The binder, a nanobody, covers a patch of the protein archease built mainly from β-strands, with a loop at one edge. The surface is rich in lysines, with a few hydrophobic side chains among them.

Target sequence: MKFKFIEHTADVGVEAYGKNIEETFANVALGLFEIMSNTKKIKDTKMYKIKIKSENIESLLYDFLEKFLIIHDIENAVFTRVDVKKITEKDGFVLEAIAFGEEFNPKKHESRSGVKAVTYMNMSIKKENNKYRINVILDI

Starting nanobody: QVQLVESGGGLVQPGGRLRLSCAASGFTFSVFNMQWYRQSPGTERELVAAIIDDGDLTDYGDSVKGRFTISRDNAKTTVYLEMNSLKPEDTATYYCSANHEGVNYWGRGTQVTVSS

Modelled complex:
């Protein structure tokens, strides 16, 4: 299981899993993409380079997810997948990823709730039994 | 005038190899991410490989991982696709694509046919 939705009043929480931190970040983002639109109806005809530098792992997650909101707002983009290539700790944290999607088309794509903001509320990034788990609350 | 010109396609036997080239002109190549897509008749276009502007990161479609390699030479404004262990299902028109901050360019494509 890559992620699941949990009940939260007036917001949505995403819980995501992975065998390493890169995969877990990707699976959190996949949850975000699904809130925006049905990812199964989105083609991978546009590529988006993602490079984020942040002070700590929590701000890295925040900035990573926020980047998709920014691209969505600027380019009218919806996303189908992302491959987080590496997260490195060097004077803070650097994340490098490649995401795919296309411009939103109301004749093709489902219109869903927008995501207004990523929040730090109850954000957690944990490693348990050699697996990672991330929880984040999104303001919709 | 922006151009993306693919070459290197052709007919090859299963298990063979080909190298595609995409020569770019008319834009600042070094800031664009580059991709290869392919399309067979009656199917949707699919991603084959992608490489970011400085070449440090690549990504591949699941069906070509381990067999195909994307690379770029920014000095020659050219992106390459090395195709090894070719299969009949790799038969398609291969398109070069470039993108930067919402701008996208596409080439006309080059045909690859894998048949015994």
């Amino acid at each position: 299981m890559k992620f699941k939705f949990i009940e939260h009043t007036a917001d949505v929480g995403v819980e995501a899993y992975g065998k390493n931190i890169e995969e877990t970040f990707a699976n959190v983002a996949l949850g975000l993409f699904e809130i925006m639109s049905n990812t199964k109806k989105i083609k991978d005809t546009k590529m988006y380079k993602i490079k984020i530098k942040s002070e700590n792992i929590e701000s890295l997650l925040y900035d990573f997810l926020e980047k998709f909101l920014i691209i969505h707002d600027i380019e009218n983009a919806v996303f189908t997948r992302v491959d987080v290539k590496k997260i490195t700790e060097k004077d803070g944290f650097v994340l490098e990823a490649i995401a795919f999607g296309e411009e939103f088309n109301p004749k093709k794509h489902e219109s869903r709730s927008g995501v207004k903001a990523v929040t730090y509320m109850n954000m957690s990034i944990k490693k348990e039994n050699n697996k990672y788990r991330i929880n984040v609350i999104l303001d919709i | 005038q922006v151009q993306l010109v693919e070459s290197g396609g052709g007919l090859v036997q299963p298990g063979g190899r080909l190298r595609l080239s995409c020569a770019a002109s008319g834009f600042t190549f070094s800031v664009f991410n580059m991709q290869w897509y392919r399309q067979s008749p009656g199917t949707e276009r699919e991603l084959v490989a992608a490489i970011i502007d400085d070449g440090d990161l690549t990504d591949y479609g699941d069906s070509v991982k381990g067999r195909f390699t994307i690379s770029r030479d920014n000095a020659k404004t050219t992106v390459y696709l090395e195709m090894n262990s070719l299969k009949p299902e790799d038969t398609a028109t291969y398109y070069c694509s470039a993108n930067h901050e919402g701008v996208n360019y596409w080439g006309r494509g080059t045909q690859v046919t894998v048949s015994s």

All structures and outcomes here come from computational prediction rather than measurement, so real binding may differ. Residues are numbered sequentially along each chain, not by an antibody scheme.

At the start, the binder's Tyr37 and Asn99 hydrogen-bond to the target's backbone, Tyr37 at Asp44 and Thr45 and Asn99 at Met47. The binder's CDR2 loop lies across the target's Lys49, Arg81, Lys85, Ile98 and Phe100.

## Trial 1: N104Q

The binder with N104Q, in CDR3, is predicted to outbind the starting design. Its Asn104 only grazes the target's Lys46, whereas Gln104 rests against that lysine and hydrogen-bonds to the backbone of the target's Thr45. Glutamine carries the same amide one carbon further out, which probably supplies the reach. Elsewhere, the binder's Gly102 gains a backbone hydrogen bond to Lys46, and its Ile52 meets the target's Met47. The swap is kept.

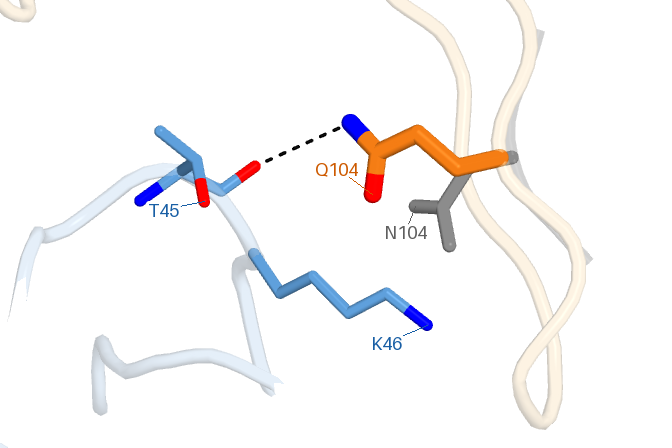
N104Q beside the target's Thr45 and Lys46, with the old side chain in gray, the new one in orange and target residues in blue. Dashes in these pictures mark polar contacts in a single prediction; the discussion ignores those that don't recur across predictions.

## Trial 2: I52L

The binder bearing I52L, in CDR2, is expected to underperform the best design so far. Its Ile52 sits against the target's Met47, Lys49 and Ile98, but with leucine the model cannot place the binder reliably. The two side chains are equal in size, so shape is the likely issue: isoleucine branches next to the backbone, while leucine carries its fork further out. Ile52 stays.

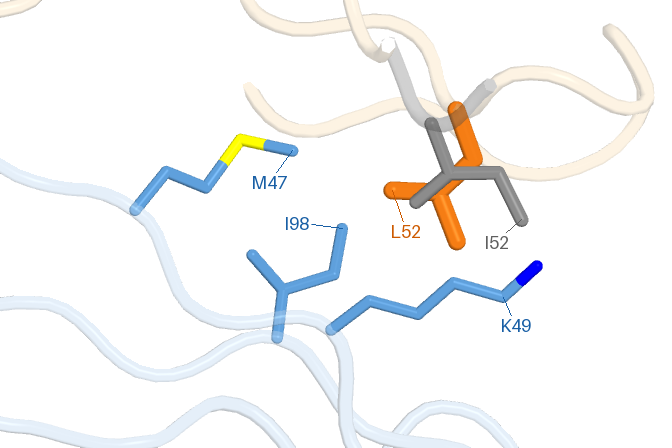
I52L with the target's Met47, Lys49 and Ile98.

## Trial 3: D59Y and N99L

With D59Y in CDR2 and N99L in CDR3, the predicted interaction with the target is strongly disfavoured. The binder's Asp59 forms salt bridges with the target's Arg81 and Lys85 and touches Phe100, though it lies near the like charge of Asp83. The binder's Asn99 hydrogen-bonds to the target's Met47 backbone. The swaps remove both the charge and the amide, and no dependable complex emerges. This trial cannot divide the blame, and both are dropped.

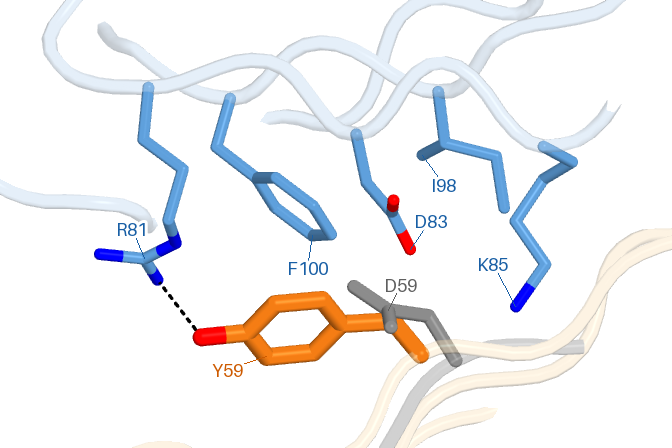
D59Y among the target's Arg81, Asp83, Lys85, Ile98 and Phe100.

## Trial 4: N99F and Q104E

Under N99F and Q104E, both in CDR3, computed affinity for the target goes down sharply. The binder's Asn99 and Gln104 hydrogen-bond to the target's backbone at Met47 and Thr45, respectively. Phenylalanine has no polar group, and charged glutamate cannot donate a hydrogen bond as glutamine can. Either loss might explain why the binder finds no settled position. Neither swap is kept.

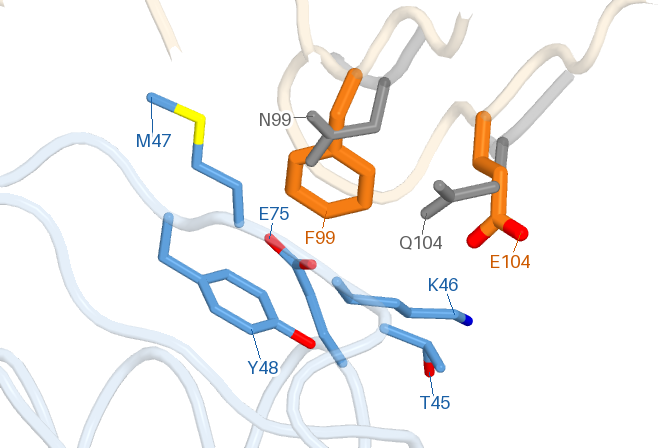
N99F and Q104E near the target's Thr45, Lys46, Met47, Tyr48 and Glu75.

## Trial 5: A50M

The A50M variant's modelled engagement with the target fades badly. The binder's Ala50, in CDR2, sets its methyl group against the target's Met47 and Phe100. Methionine suits such neighbours chemically, yet the model gives no trustworthy arrangement with it. There is probably too little room for the longer side chain, and the swap is dropped.

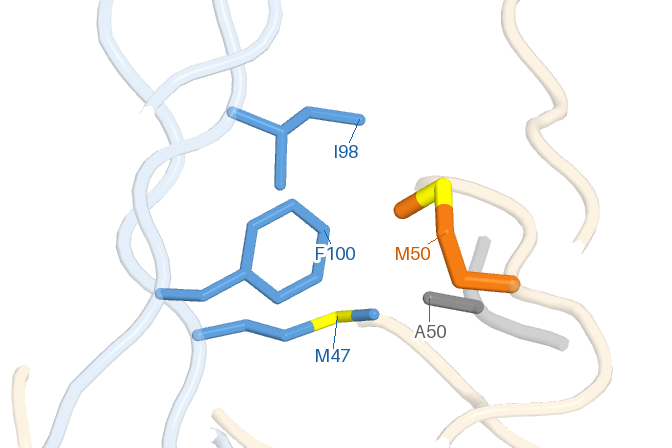
A50M facing the target's Met47, Ile98 and Phe100.

## Trial 6: L57H

In the L57H variant, predicted recognition of the target is about equal to that of the best design so far. The binder's Leu57, in CDR2, leans on the target's Lys85, Glu96 and Ile98. Histidine keeps the first two, adds Lys86 and hydrogen-bonds to Glu96, but leaves Ile98. The polar gain may simply offset the hydrophobic loss. Leu57 stays.

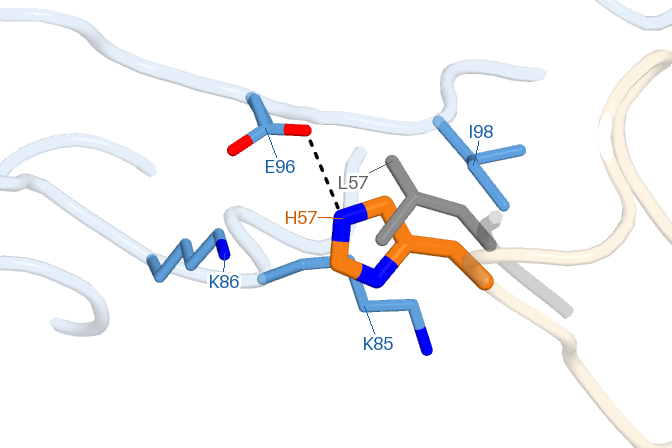
L57H with the target's Lys85, Lys86, Glu96 and Ile98.

## Trial 7: A50G

The binder with A50G is predicted to outbind the best design so far. Where the binder's Ala50 touches the target's Met47 and Phe100, glycine only brushes Met47, so added contact does not explain the gain. Taken with the methionine result, it suggests a spot so tight that even a methyl group hinders the approach, although glycine's backbone freedom could also matter. Gly50 is carried forward.

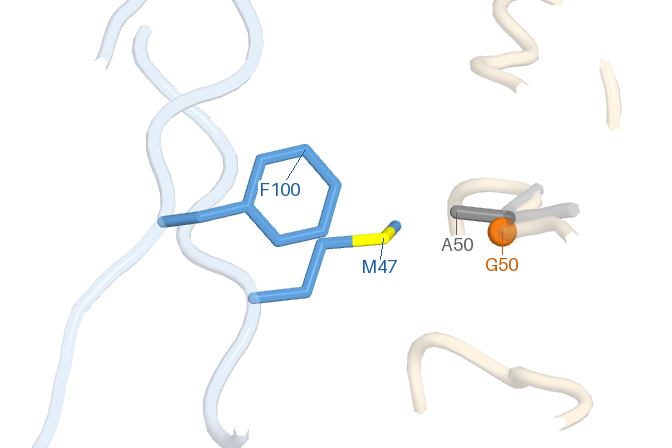
A50G opposite the target's Met47 and Phe100.

## Trial 8: N33D and D53E

The binder bearing N33D in CDR1 and D53E in CDR2 is expected to underperform the best design so far. Its Asp33 keeps the asparagine's contact with the target's Met47 and adds a salt bridge to Lys49. Its Glu53 retains the aspartate's salt bridge to that lysine and also lies along it. Meanwhile, the binder's Ile52 loses Met47, and its Asp59 draws closer to the target's Asp83 and Lys85. Crowding acids around one lysine may cost more than it returns, but neither swap can be singled out. Both are dropped.

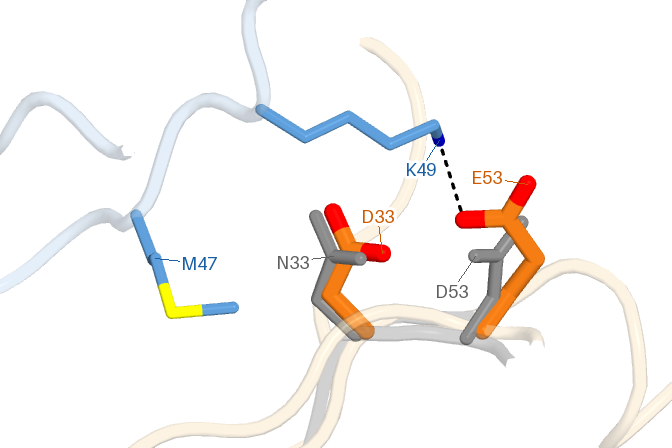
N33D and D53E around the target's Met47 and Lys49.

## Trial 9: I52T

With I52T, the predicted interaction with the target is favoured over that of the best design so far. The binder's Thr52 touches the same target residues as isoleucine: Met47, Lys49 and Ile98. Nearby, the binder's Asp54 gains a salt bridge to Lys49. Threonine shares the branch next to the backbone that leucine lacks, and its smaller size may let CDR2 settle closer. The swap is kept.

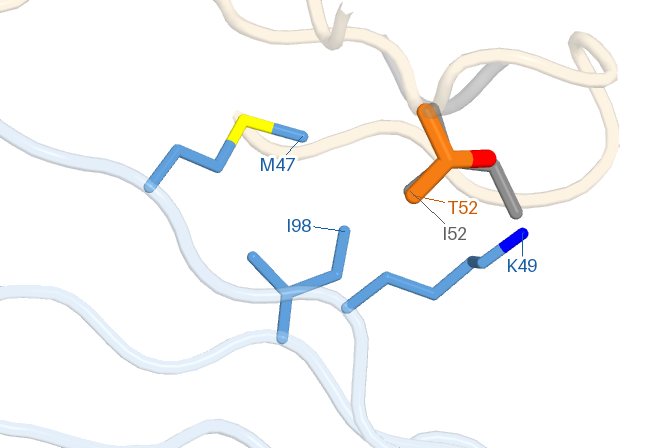
I52T against the target's Met47, Lys49 and Ile98.

## Trial 10: N99L

Under N99L alone, computed affinity for the target drops steeply. Leucine is close to asparagine in shape but cannot replace the hydrogen bond from the binder's Asn99 to the target's Met47 backbone, and the model loses any clear placement of the binder. That bond looks like an anchor. Its loss could be enough to account for trials 3 and 4, which leaves D59Y and Q104E unjudged. Asn99 stays.

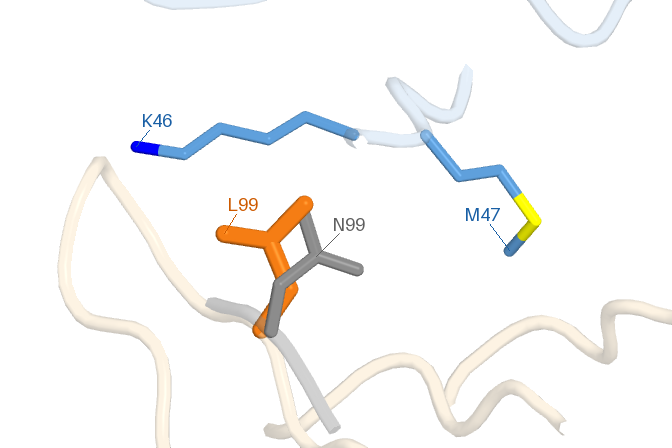
N99L next to the target's Lys46 and Met47.

## Trial 11: V103I

The V103I variant's modelled engagement with the target remains about steady. The binder's Val103, in CDR3, only skims the target's Lys46, and isoleucine makes no lasting contact. The extra carbon seems to have nothing to rest on, and the swap is not kept.

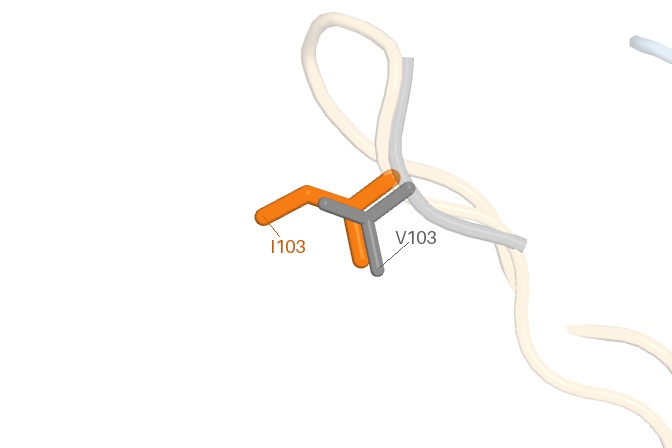
V103I, with no target residue close enough to be drawn.

## Trial 12: D53W

In the D53W variant, predicted recognition of the target roughly matches that of the best design so far. The binder's Asp53 forms a salt bridge with the target's Lys49, which tryptophan scarcely reaches. However, the binder's Asp56 now pairs with that lysine and its Leu57 moves against it. Neighbouring acids seem able to cover for one another. Asp53 stays.

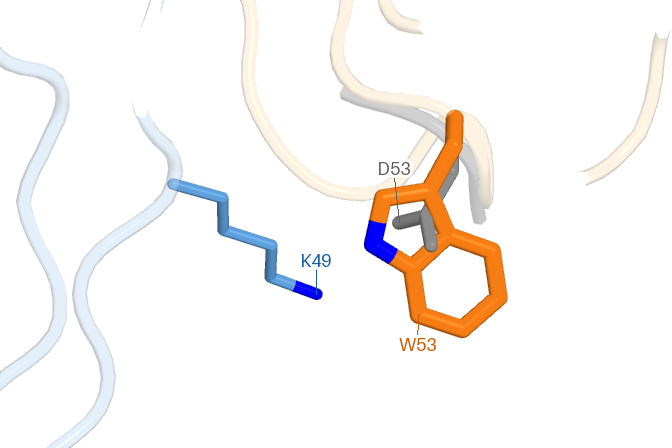
D53W near the target's Lys49.

## Trial 13: L57M and D59S

The binder with L57M and D59S, both in CDR2, is predicted to outbind the best design so far. Its Met57 keeps leucine's contacts with the target's Lys85, Glu96 and Ile98 and extends to Lys49, Lys51 and Ala97. A flexible, unbranched chain is well suited to lying along the hydrocarbon stems of lysines. The binder's Ser59 still touches the target's Phe100, giving up the salt bridges to Arg81 and Lys85 but escaping the like charge of Asp83. Either swap could be responsible, and both are kept.

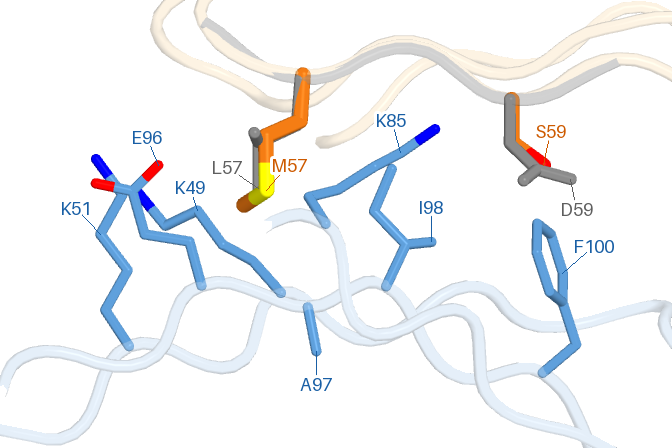
L57M and D59S with the target's Lys49, Lys51, Lys85, Glu96, Ala97, Ile98 and Phe100.

## Trial 14: N33A

The binder bearing N33A is expected to underperform the best design so far. By now, its Asn33 both rests on the target's Met47 and hydrogen-bonds to that residue's backbone. Alanine makes only glancing contact, and the binder's Asp54 also loses a salt bridge to the target's Lys51. The amide probably helps hold the binder in register with this strand. Asn33 stays.

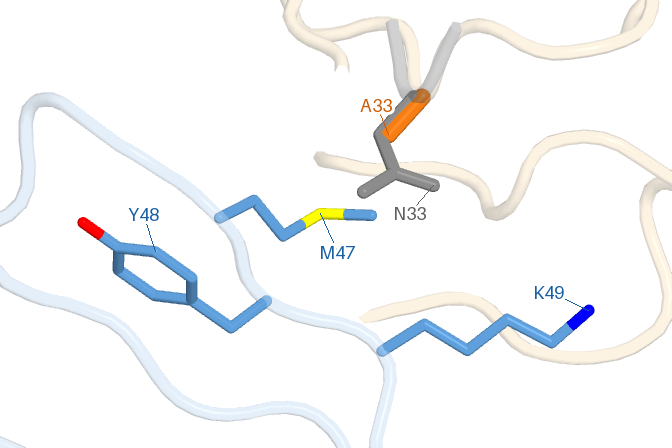
N33A beside the target's Met47, Tyr48 and Lys49.

## Trial 15: G102M and V103S

With G102M and V103S, both in CDR3, the predicted interaction with the target is favoured over that of the best design so far. The binder's Gly102 makes backbone hydrogen bonds to the target's Lys46 and Glu75. Met102 gives these up and lays its side chain against Glu75, on a helix, while Ser103, like valine, hardly meets Lys46. The binder's Glu101 takes up a backbone hydrogen bond to Lys46, and its Asn99 gains contact there too. The loop may be reseating itself, though the credit cannot go to one swap. Both are kept.

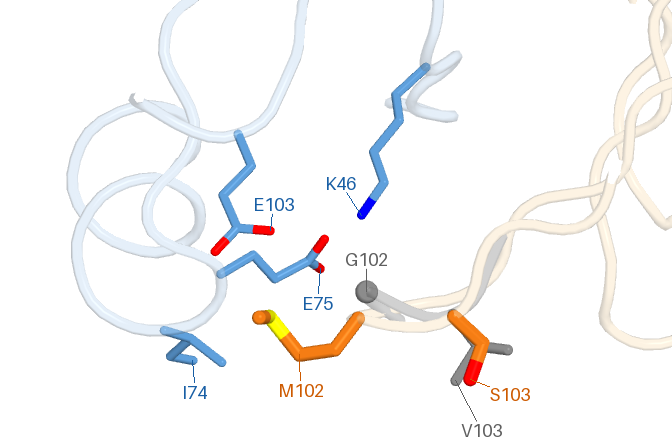
G102M and V103S near the target's Lys46, Ile74, Glu75 and Glu103.

## What this target wants

The best design overall carries A50G, I52T, L57M, D59S, G102M, V103S and N104Q. It is predicted to bind far better than the starting nanobody, with a confidently modelled interface.

Final sequence: QVQLVESGGGLVQPGGRLRLSCAASGFTFSVFNMQWYRQSPGTERELVAGITDDGDMTSYGDSVKGRFTISRDNAKTTVYLEMNSLKPEDTATYYCSANHEMSQYWGRGTQVTVSS

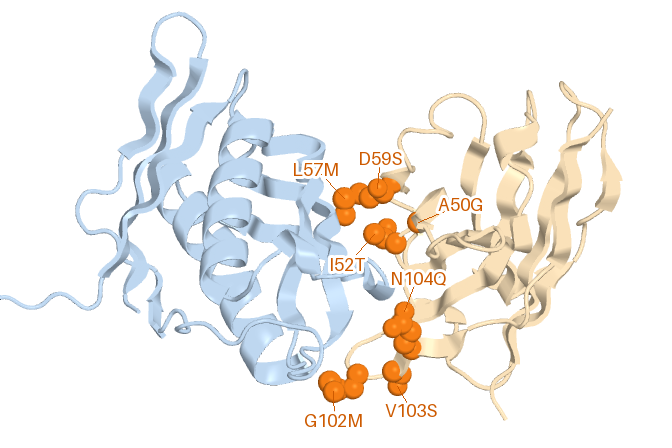
The final complex, with the target in pale blue, the binder in pale orange and side chains that differ from the start as orange spheres.

The predictions favor polar side chains that hydrogen-bond to the target's backbone from Asp44 to Met47. The binder supplies Asn33, Asn99 and Gln104, along with the untested Tyr37.

Over the target's Met47, Ile98 and Phe100, they favor compact binder residues: glycine at 50 and a small, β-branched threonine at 52. Methionine at 57 with serine at 59 is favored as a pair, as is methionine at 102 with serine at 103. The binder's Asp53, Asp54 and Asp56 meet the target's Lys49 and Lys51, although Asp53 appears replaceable.

The changes to avoid are a hydrophobic residue at binder position 99, bulk at 50, leucine at 52 and alanine at 33. Extra salt bridges are no guarantee either: N33D with D53E adds one and is predicted to bind worse, while L57M with D59S gives some up and is predicted to bind better.